Changes to a minibinder against a DUF302 domain-containing protein

The target is a DUF302 domain-containing protein from Pseudomonadota.

Target sequence: MKYIVKSNKSALESVEAIKTAAVANKFGVLHVHDLQNTLISKGFPFGSAAFALDVCNPQKAIEVLSFDISMAMVLPCKISVWEKDGSAFIGMVRPTAQLALLNDSEELSEAAGEVEATLIRIIDEAAA

Starting binder sequence: SRLERLLDEFIREAGLSEADQRELRRAVRRGDTDAAWDIIARNPGLYTEEIMSRFYALMFELVLEKRNQ

In silico complex, binder last:
């Protein structure tokens, strides 16, 4: 299951808005992968903006990894921004969906739900 | 301590006002992670990868020290 919204901003403006909304919710953007520029730099023409953002809350990361270190497979959380047909979009694979593929622990399910609710707020605030 | 070193390094690089520097030191030294995040939230010029990575190192250390008490 995924969560996708249309942004009222350009892709670049959406990336900056995510940084602000994340900090307001105690998440930080640790790295921004500019996928378009990466592809172009490797010789592949690519005409659409696409960004992958690594976002993390230190408290939640420590809680999750302390419970099950193998969750390093899905951390840090990822928010993506892309352009299609003149519009920008912000989206993610829901943390609850990722967890369901890997683990059925009730403790991790609760943590994933809390993270997902917060990431949805971040995405909605950034898209407004 | 490692916490104090990370705090000093962040403050040296972040360019916070003197008032915000004092508030951040107080928040970190008393273990108040919410106050530390509030200070960063009101300083949007800090949201670069370099500065946020330093802030994260500081916050990870703070959370780990609280858990080890």
């Amino acid at each position: 299951m995924k969560y996708i919204v249309k942004s009222n901003k350009s892709a670049l403006e959406s990336v900056e808005a995510i940084k602000t909304a994340a900090v307001a919710n105690k998440f930080g953007v640790l790295h921004v992968h500019d996928l378009q520029n990466t592809l172009i730099s490797k010789g592949f023409p690519f005409g659409s903006a696409a960004f992958a953002l690594d976002v993390c809350n230190p408290q939640k990361a420590i809680e999750v990894l302390s419970f099950d270190i193998s969750m390093a497979m899905v951390l840090p959380c990822k928010i993506s921004v892309w352009e299609k047909d003149g519009s920008a979009f912000i989206g993610m694979v829901r943390p609850t969906a990722q967890l369901a593929l890997l683990n059925d622990s009730e403790e991790l399910s609760e943590a994933a739900g809390e993270v997902e609710a917060t990431l949805i707020r971040i995405i909605d605030e950034a898209a407004a | 301590s490692r916490l104090e070193r990370l705090l000093d390094e962040f403050i040296r690089e972040a360019g916070l006002s003197e008032a915000d520097q004092r508030e951040l030191r107080r928040a970190v030294r008393r273990g108040d992670t919410d106050a530390a995040w509030d200070i960063i939230a009101r300083n949007p010029g800090l949201y670069t990868e370099e500065i946020m990575s330093r802030f994260y190192a500081l916050m990870f250390e703070l959370v780990l020290e609280k858990r080890n008490q």

All structures and outcomes here are computed predictions, not measurements, and real binding may differ.

1. Q: I'm deciding whether to order the Y47Q variant. Is it predicted to bind better or worse than the starting binder? A: Neither; predicted binding is about the same. Tyr47, in a binder loop, rests against the target's Lys19, Thr20 and Val23, whereas glutamine keeps only Val23. Contacts shift elsewhere too: binder Tyr56 trades a hydrogen bond to the backbone of target Gly28 for one to Val29. The contacts do not explain why the lost packing costs nothing. The starting binder remains the parent sequence, on which the next change is made.

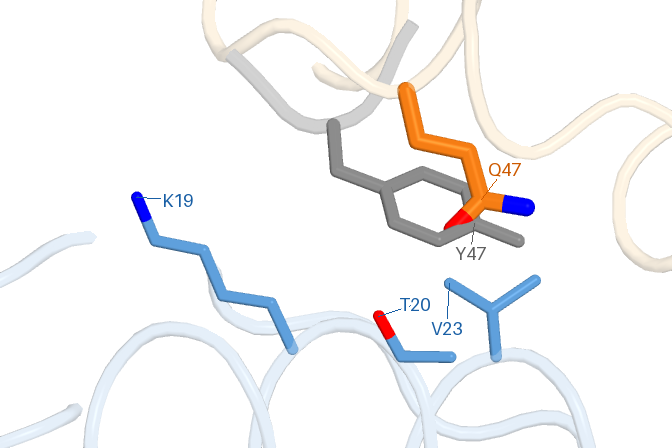
Y47Q beside target Lys19, Thr20 and Val23, with the old side chain in gray, the new one in orange and target residues in blue. Only one of the repeated predictions is pictured each time, with dashes for its possible hydrogen bonds; some don't hold up in repeat predictions, and the text doesn't count them.

2. Q: Should I prioritize I40M when choosing which binders to make? A: Yes; predicted binding rises. Ile40, in the binder's third helix, packs against target Val23, while methionine only grazes it, so added contact does not explain the gain. The flexible, unbranched side chain may simply be easier to accommodate. I40M is carried forward.

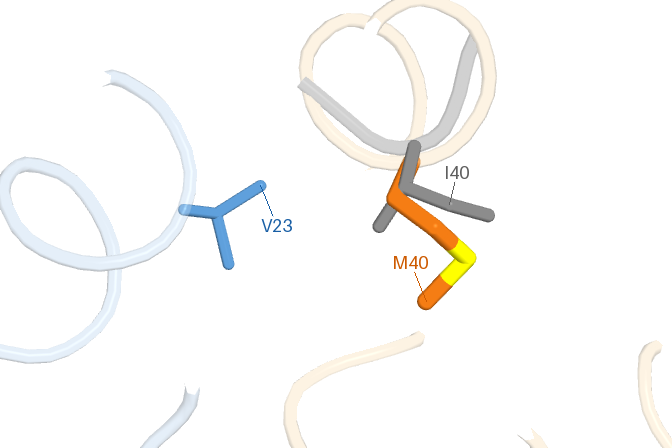
I40M beside target Val23.

3. Q: How does F60M affect the binder's affinity for the target? A: Predicted affinity increases greatly. Phe60, in the binder's fourth helix, lies against target Pro58, Ala61 and Ile62. Methionine keeps Pro58 and Ile62, while binder Met52 now reaches target Val23 and binder Tyr56 reaches target Asn57. Replacing a rigid ring with a pliable, still nonpolar chain may let the helix settle more snugly. F60M joins I40M in the parent sequence.

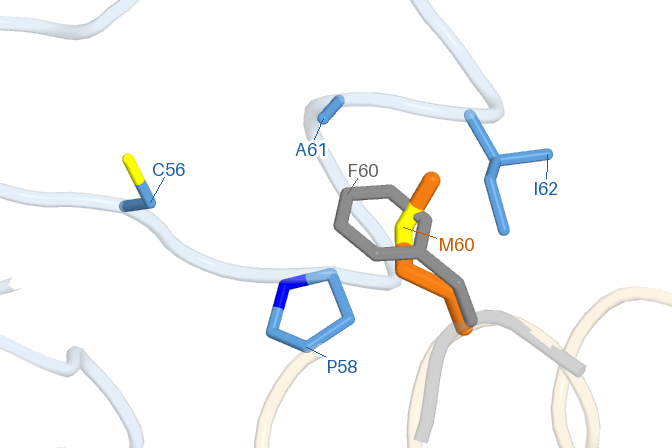
F60M with target Cys56, Pro58, Ala61 and Ile62.

4. Q: Briefly: R67L and binding? A: No predicted effect. Arg67, near the end of the binder's fourth helix, leans on target Ile62, which the shorter leucine hardly reaches. Neither this contact nor the positive charge seems to matter much. The parent sequence keeps arginine.

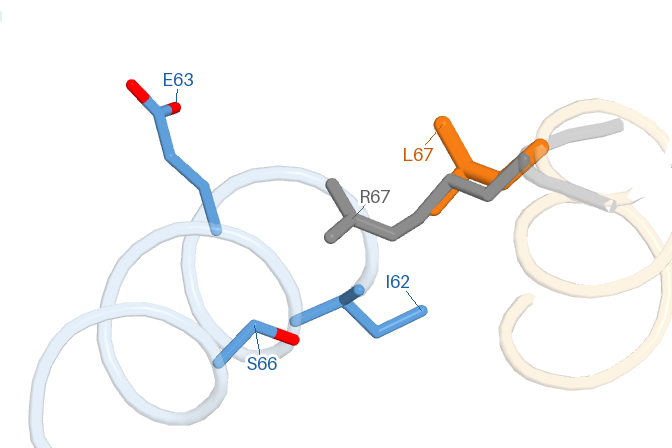
R67L with target Ile62, Glu63 and Ser66.

5. Q: What is the expected binding outcome of Y47Q, now that the parent sequence carries I40M+F60M? A: Probably diminished binding. As in round 1, glutamine in the binder loop keeps target Val23 but gives up Lys19 and Thr20. A new contact between binder Glu49 and target Val32 does not make up for this. The improved interface may depend more on the broad tyrosine ring, a reminder that a change tolerated in one sequence can be costly in another. Tyr47 stays.

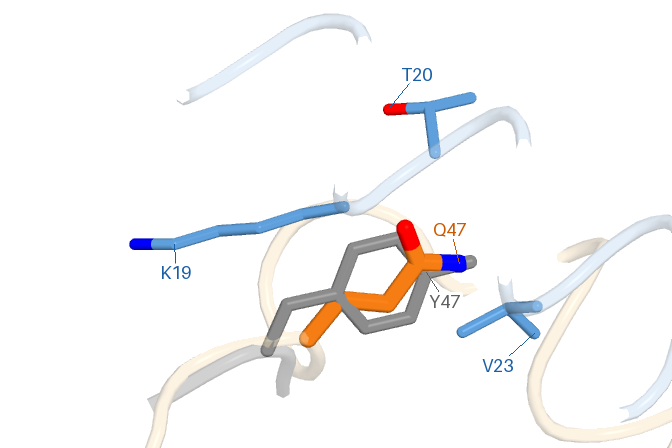
Y47Q with target Lys19, Thr20 and Val23.

6. Q: I'm considering ordering the Y56H variant. Should it bind better or worse than the parent sequence? A: Better; predicted binding improves. Tyr56, in the binder's fourth helix, sits against target Leu30, Cys56, Asn57 and Pro58, and histidine retains all but Asn57. No new contact accounts for the gain, though the smaller ring may fit this largely nonpolar patch more comfortably. The parent sequence becomes I40M+Y56H+F60M.

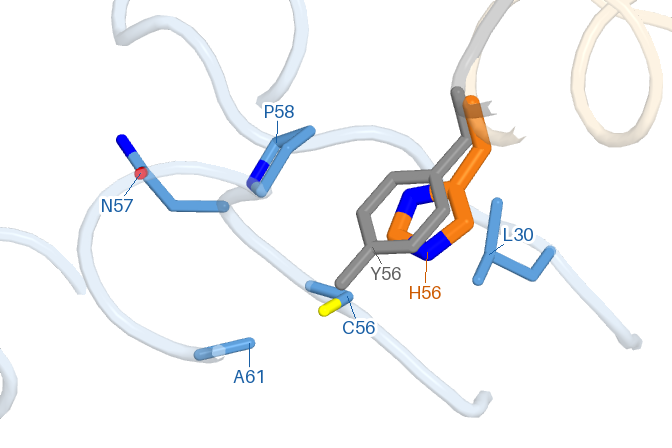
Y56H with target Leu30, Cys56, Asn57, Pro58 and Ala61.

7. Q: Does L64A deserve priority among the binders to make? A: No, deprioritize it; predicted binding falls. Leu64, in the binder's fourth helix, meets target Ile62, but alanine's methyl group scarcely reaches it. The loss probably reflects poorer burial of that hydrophobic target side chain. Leu64 is retained.

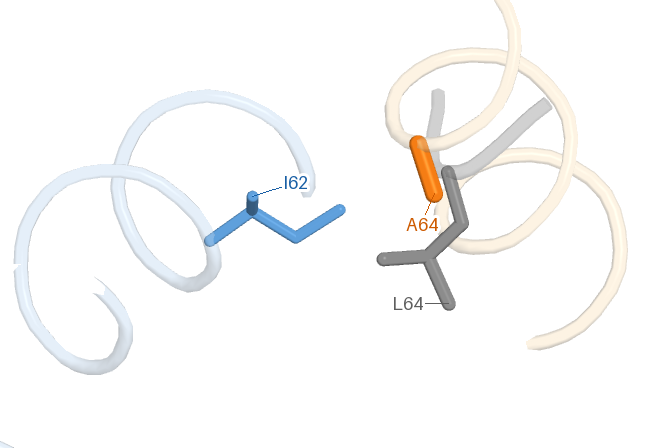
L64A beside target Ile62.

8. Q: What effect does S53R have on affinity for the target? A: There is no discernible effect on computed affinity. Ser53, in the binder's fourth helix, only brushes target Leu30. Arginine forms hydrogen bonds to that residue's backbone and to target His31. Their benefit may be offset by the cost of displacing water and ordering a long side chain. The change is not kept.

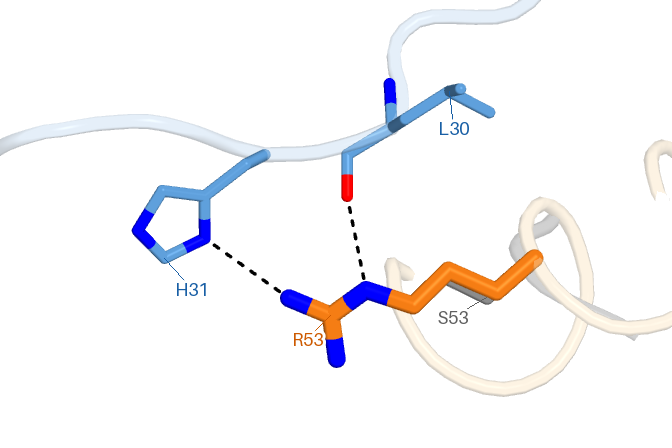
S53R with target Leu30 and His31.

9. Q: In short, what does L64R do to binding? A: It severely impairs predicted binding. Binder Leu64 nestles against target Ile62, whereas arginine, despite its length, makes only glancing contact. As with alanine, the hydrophobic packing is largely lost, and placing a charge beside a nonpolar surface may add a further penalty. The parent sequence is unchanged.

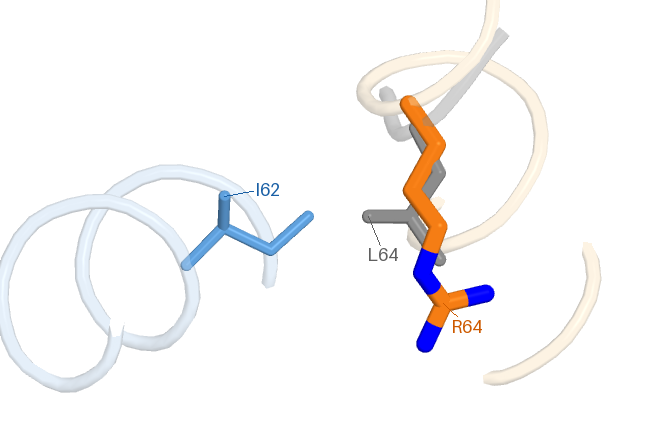
L64R beside target Ile62.

10. Q: What binding outcome is expected from H56R? A: Probably greatly diminished binding. Binder His56 fits against target Leu30, Cys56 and Pro58. With arginine, the binder cannot be placed reliably on the target, so its new contacts are unknown. Taken with round 6, this suggests that the site suits a compact ring and rejects a long, charged chain. His56 stays.

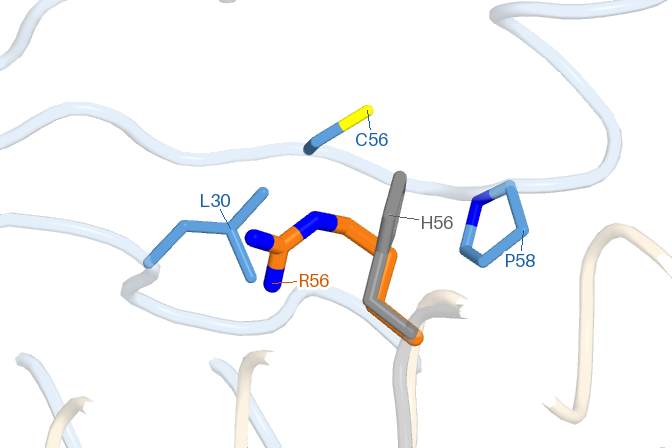
H56R laid onto the parent's pose, with target Leu30, Cys56 and Pro58.

11. Q: Before I order Y47K, is it likely to bind better or worse than the parent sequence? A: Much worse; predicted binding drops sharply. Lysine in the binder loop keeps tyrosine's contacts with target Lys19 and Thr20 but loses Val23, the reverse of glutamine's pattern. It also brings a positive charge near Lys19, which may cause repulsion. Of the residues tried here, only tyrosine spans the whole patch, and it is retained.

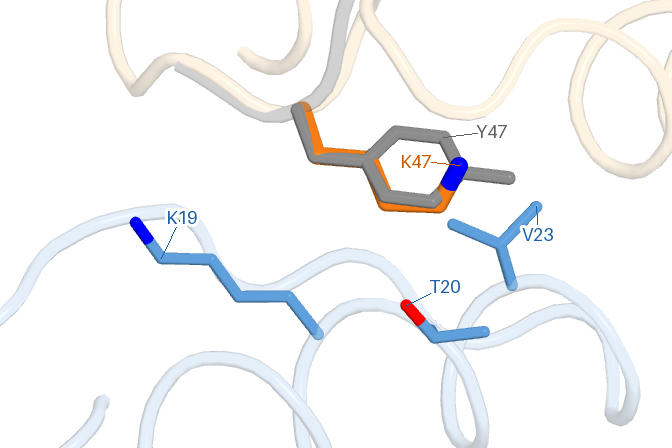
Y47K with target Lys19, Thr20 and Val23.

12. Q: Should R30E be a priority when I choose binders to make? A: There is no particular reason to favor it; predicted binding is unchanged. Position 30 lies in the binder's second helix, where neither arginine nor glutamate makes lasting contact with the target. That probably explains why reversing the charge matters so little. The change is left out.

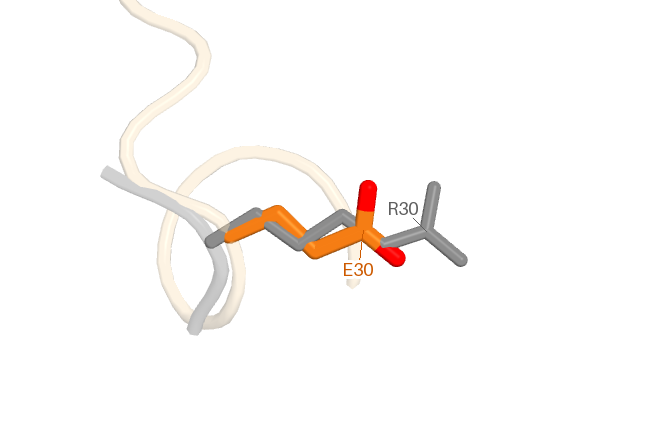
R30E, with no target residue close enough to be drawn.

13. Q: How would you assess the effect of W37R on affinity? A: Predicted affinity decreases steeply. Trp37, in the binder's third helix, spreads across target Val23, Lys26, Phe27 and Pro58. The arginine variant has no dependable modelled binding position, so its contacts cannot be described. A narrow, charged chain is presumably a poor substitute for the broad indole ring on this mostly hydrophobic surface. Trp37 stays.

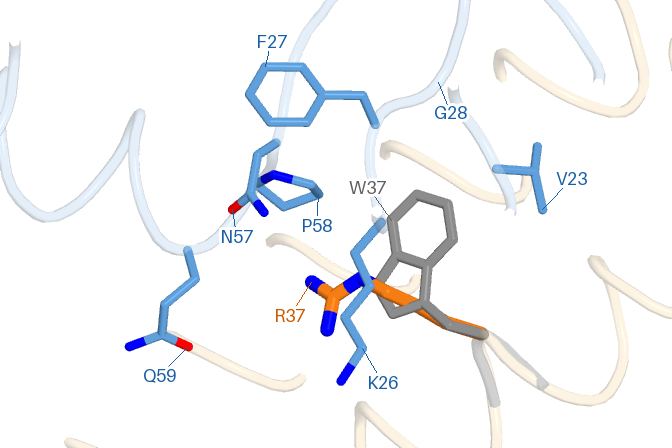
W37R laid onto the parent's pose, with target Val23, Lys26, Phe27, Gly28, Asn57, Pro58 and Gln59.

14. Q: Briefly: W37E and binding? A: It greatly impairs predicted binding. The binder loses the ring that covers target Val23, Lys26, Phe27 and Pro58, and again the modelled complex is too uncertain to interpret. Glutamate could in principle pair with target Lys26, but both charges fare badly here, which points to lost tryptophan packing as the shared cause. The change is discarded.

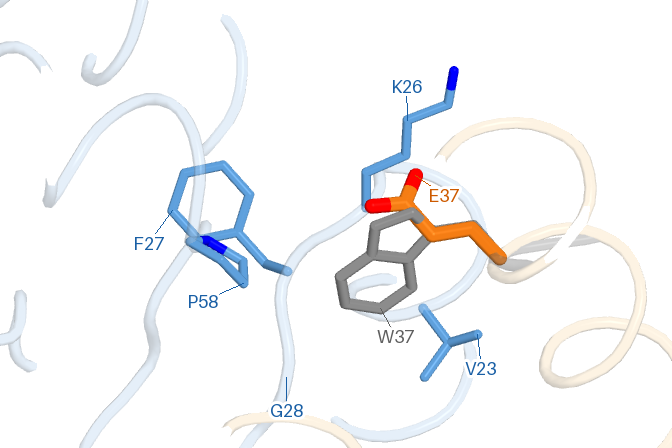
W37E laid onto the parent's pose, with target Val23, Lys26, Phe27, Gly28 and Pro58.

15. Q: What is the expected binding outcome of A41V? A: Probably unchanged binding. Ala41, in the binder's third helix, just skims target Val23, and the larger valine packs against it. Binder Trp37 and Tyr47 already contact that residue, so covering it further may add little. The parent sequence keeps alanine.

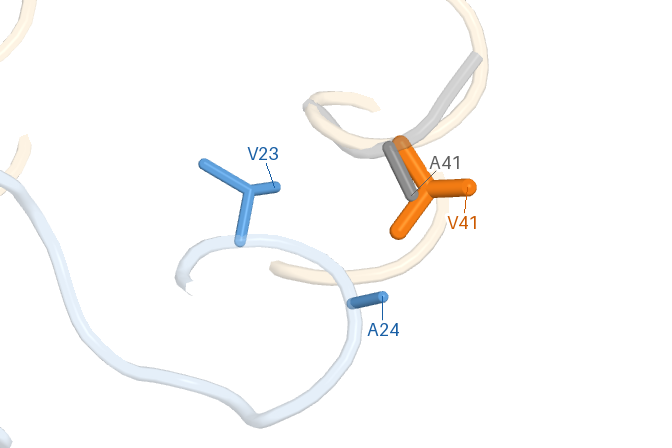
A41V with target Val23 and Ala24.

16. Q: If I order W37L, should I expect better or worse binding than from the parent sequence? A: Far worse; predicted binding drops heavily. Leucine preserves the hydrophobic character of binder Trp37, yet this variant also yields no trustworthy arrangement on the target. Hydrophobicity alone therefore seems insufficient: reaching from target Val23, Lys26 and Phe27 across to Pro58 probably takes the size and flat shape of the indole. Trp37 is retained.

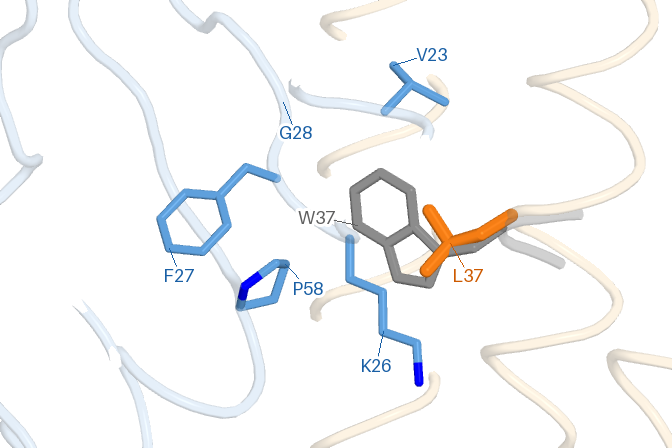
W37L with target Val23, Lys26, Phe27, Gly28 and Pro58.

17. Q: Should I prioritize V63S when choosing what to make? A: No, deprioritize it; predicted binding falls. Val63, in the binder's fourth helix, presses against target Gln59 and Ile62, while serine makes only faint contact with either. A small polar group probably cannot replace the packing of valine's methyl groups. Val63 stays.

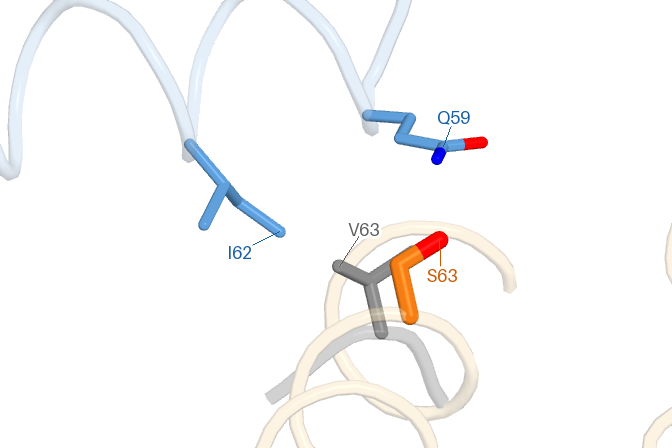
V63S with target Gln59 and Ile62.

The best design overall carries I40M+Y56H+F60M. It is predicted to bind far better than the starting binder, and its interface is modelled with confidence.

Final binder sequence: SRLERLLDEFIREAGLSEADQRELRRAVRRGDTDAAWDIMARNPGLYTEEIMSRFHALMMELVLEKRNQ

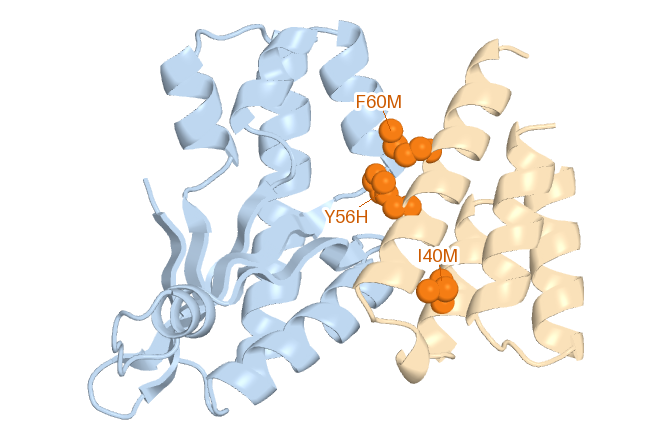
The whole final complex, with the target in pale blue, the binder in pale orange and the side chains that differ from the start as orange spheres.

For this target, the predictions favor broad aromatic side chains around its Val23. Binder Trp37 links that residue with target Lys26, Phe27 and Pro58, and none of the replacements tried comes close. Binder Tyr47 extends the coverage to target Lys19 and Thr20. Nearby, methionine is preferred to isoleucine at binder position 40, although it hardly contacts the target.

Along the binder's fourth helix, the predictions favor a compact ring, histidine, at position 56 against target Leu30, Cys56 and Pro58, and a flexible nonpolar chain, methionine, at position 60 against target Pro58 and Ile62. Binder Val63 and Leu64 supply hydrophobic cover for target Ile62. The final model also has a salt bridge from binder Asp34 to target Lys26, and hydrogen bonds from binder Glu49 to target His31 and the Val32 backbone, but no round tests their worth.

The predictions argue against the charged replacements tried at binder positions 37, 47, 56 and 64, and against shrinking the side chains at 37, 47, 63 or 64. The changes tried at binder positions 30, 41, 53 and 67 offer no predicted advantage, even where they add packing or hydrogen bonds.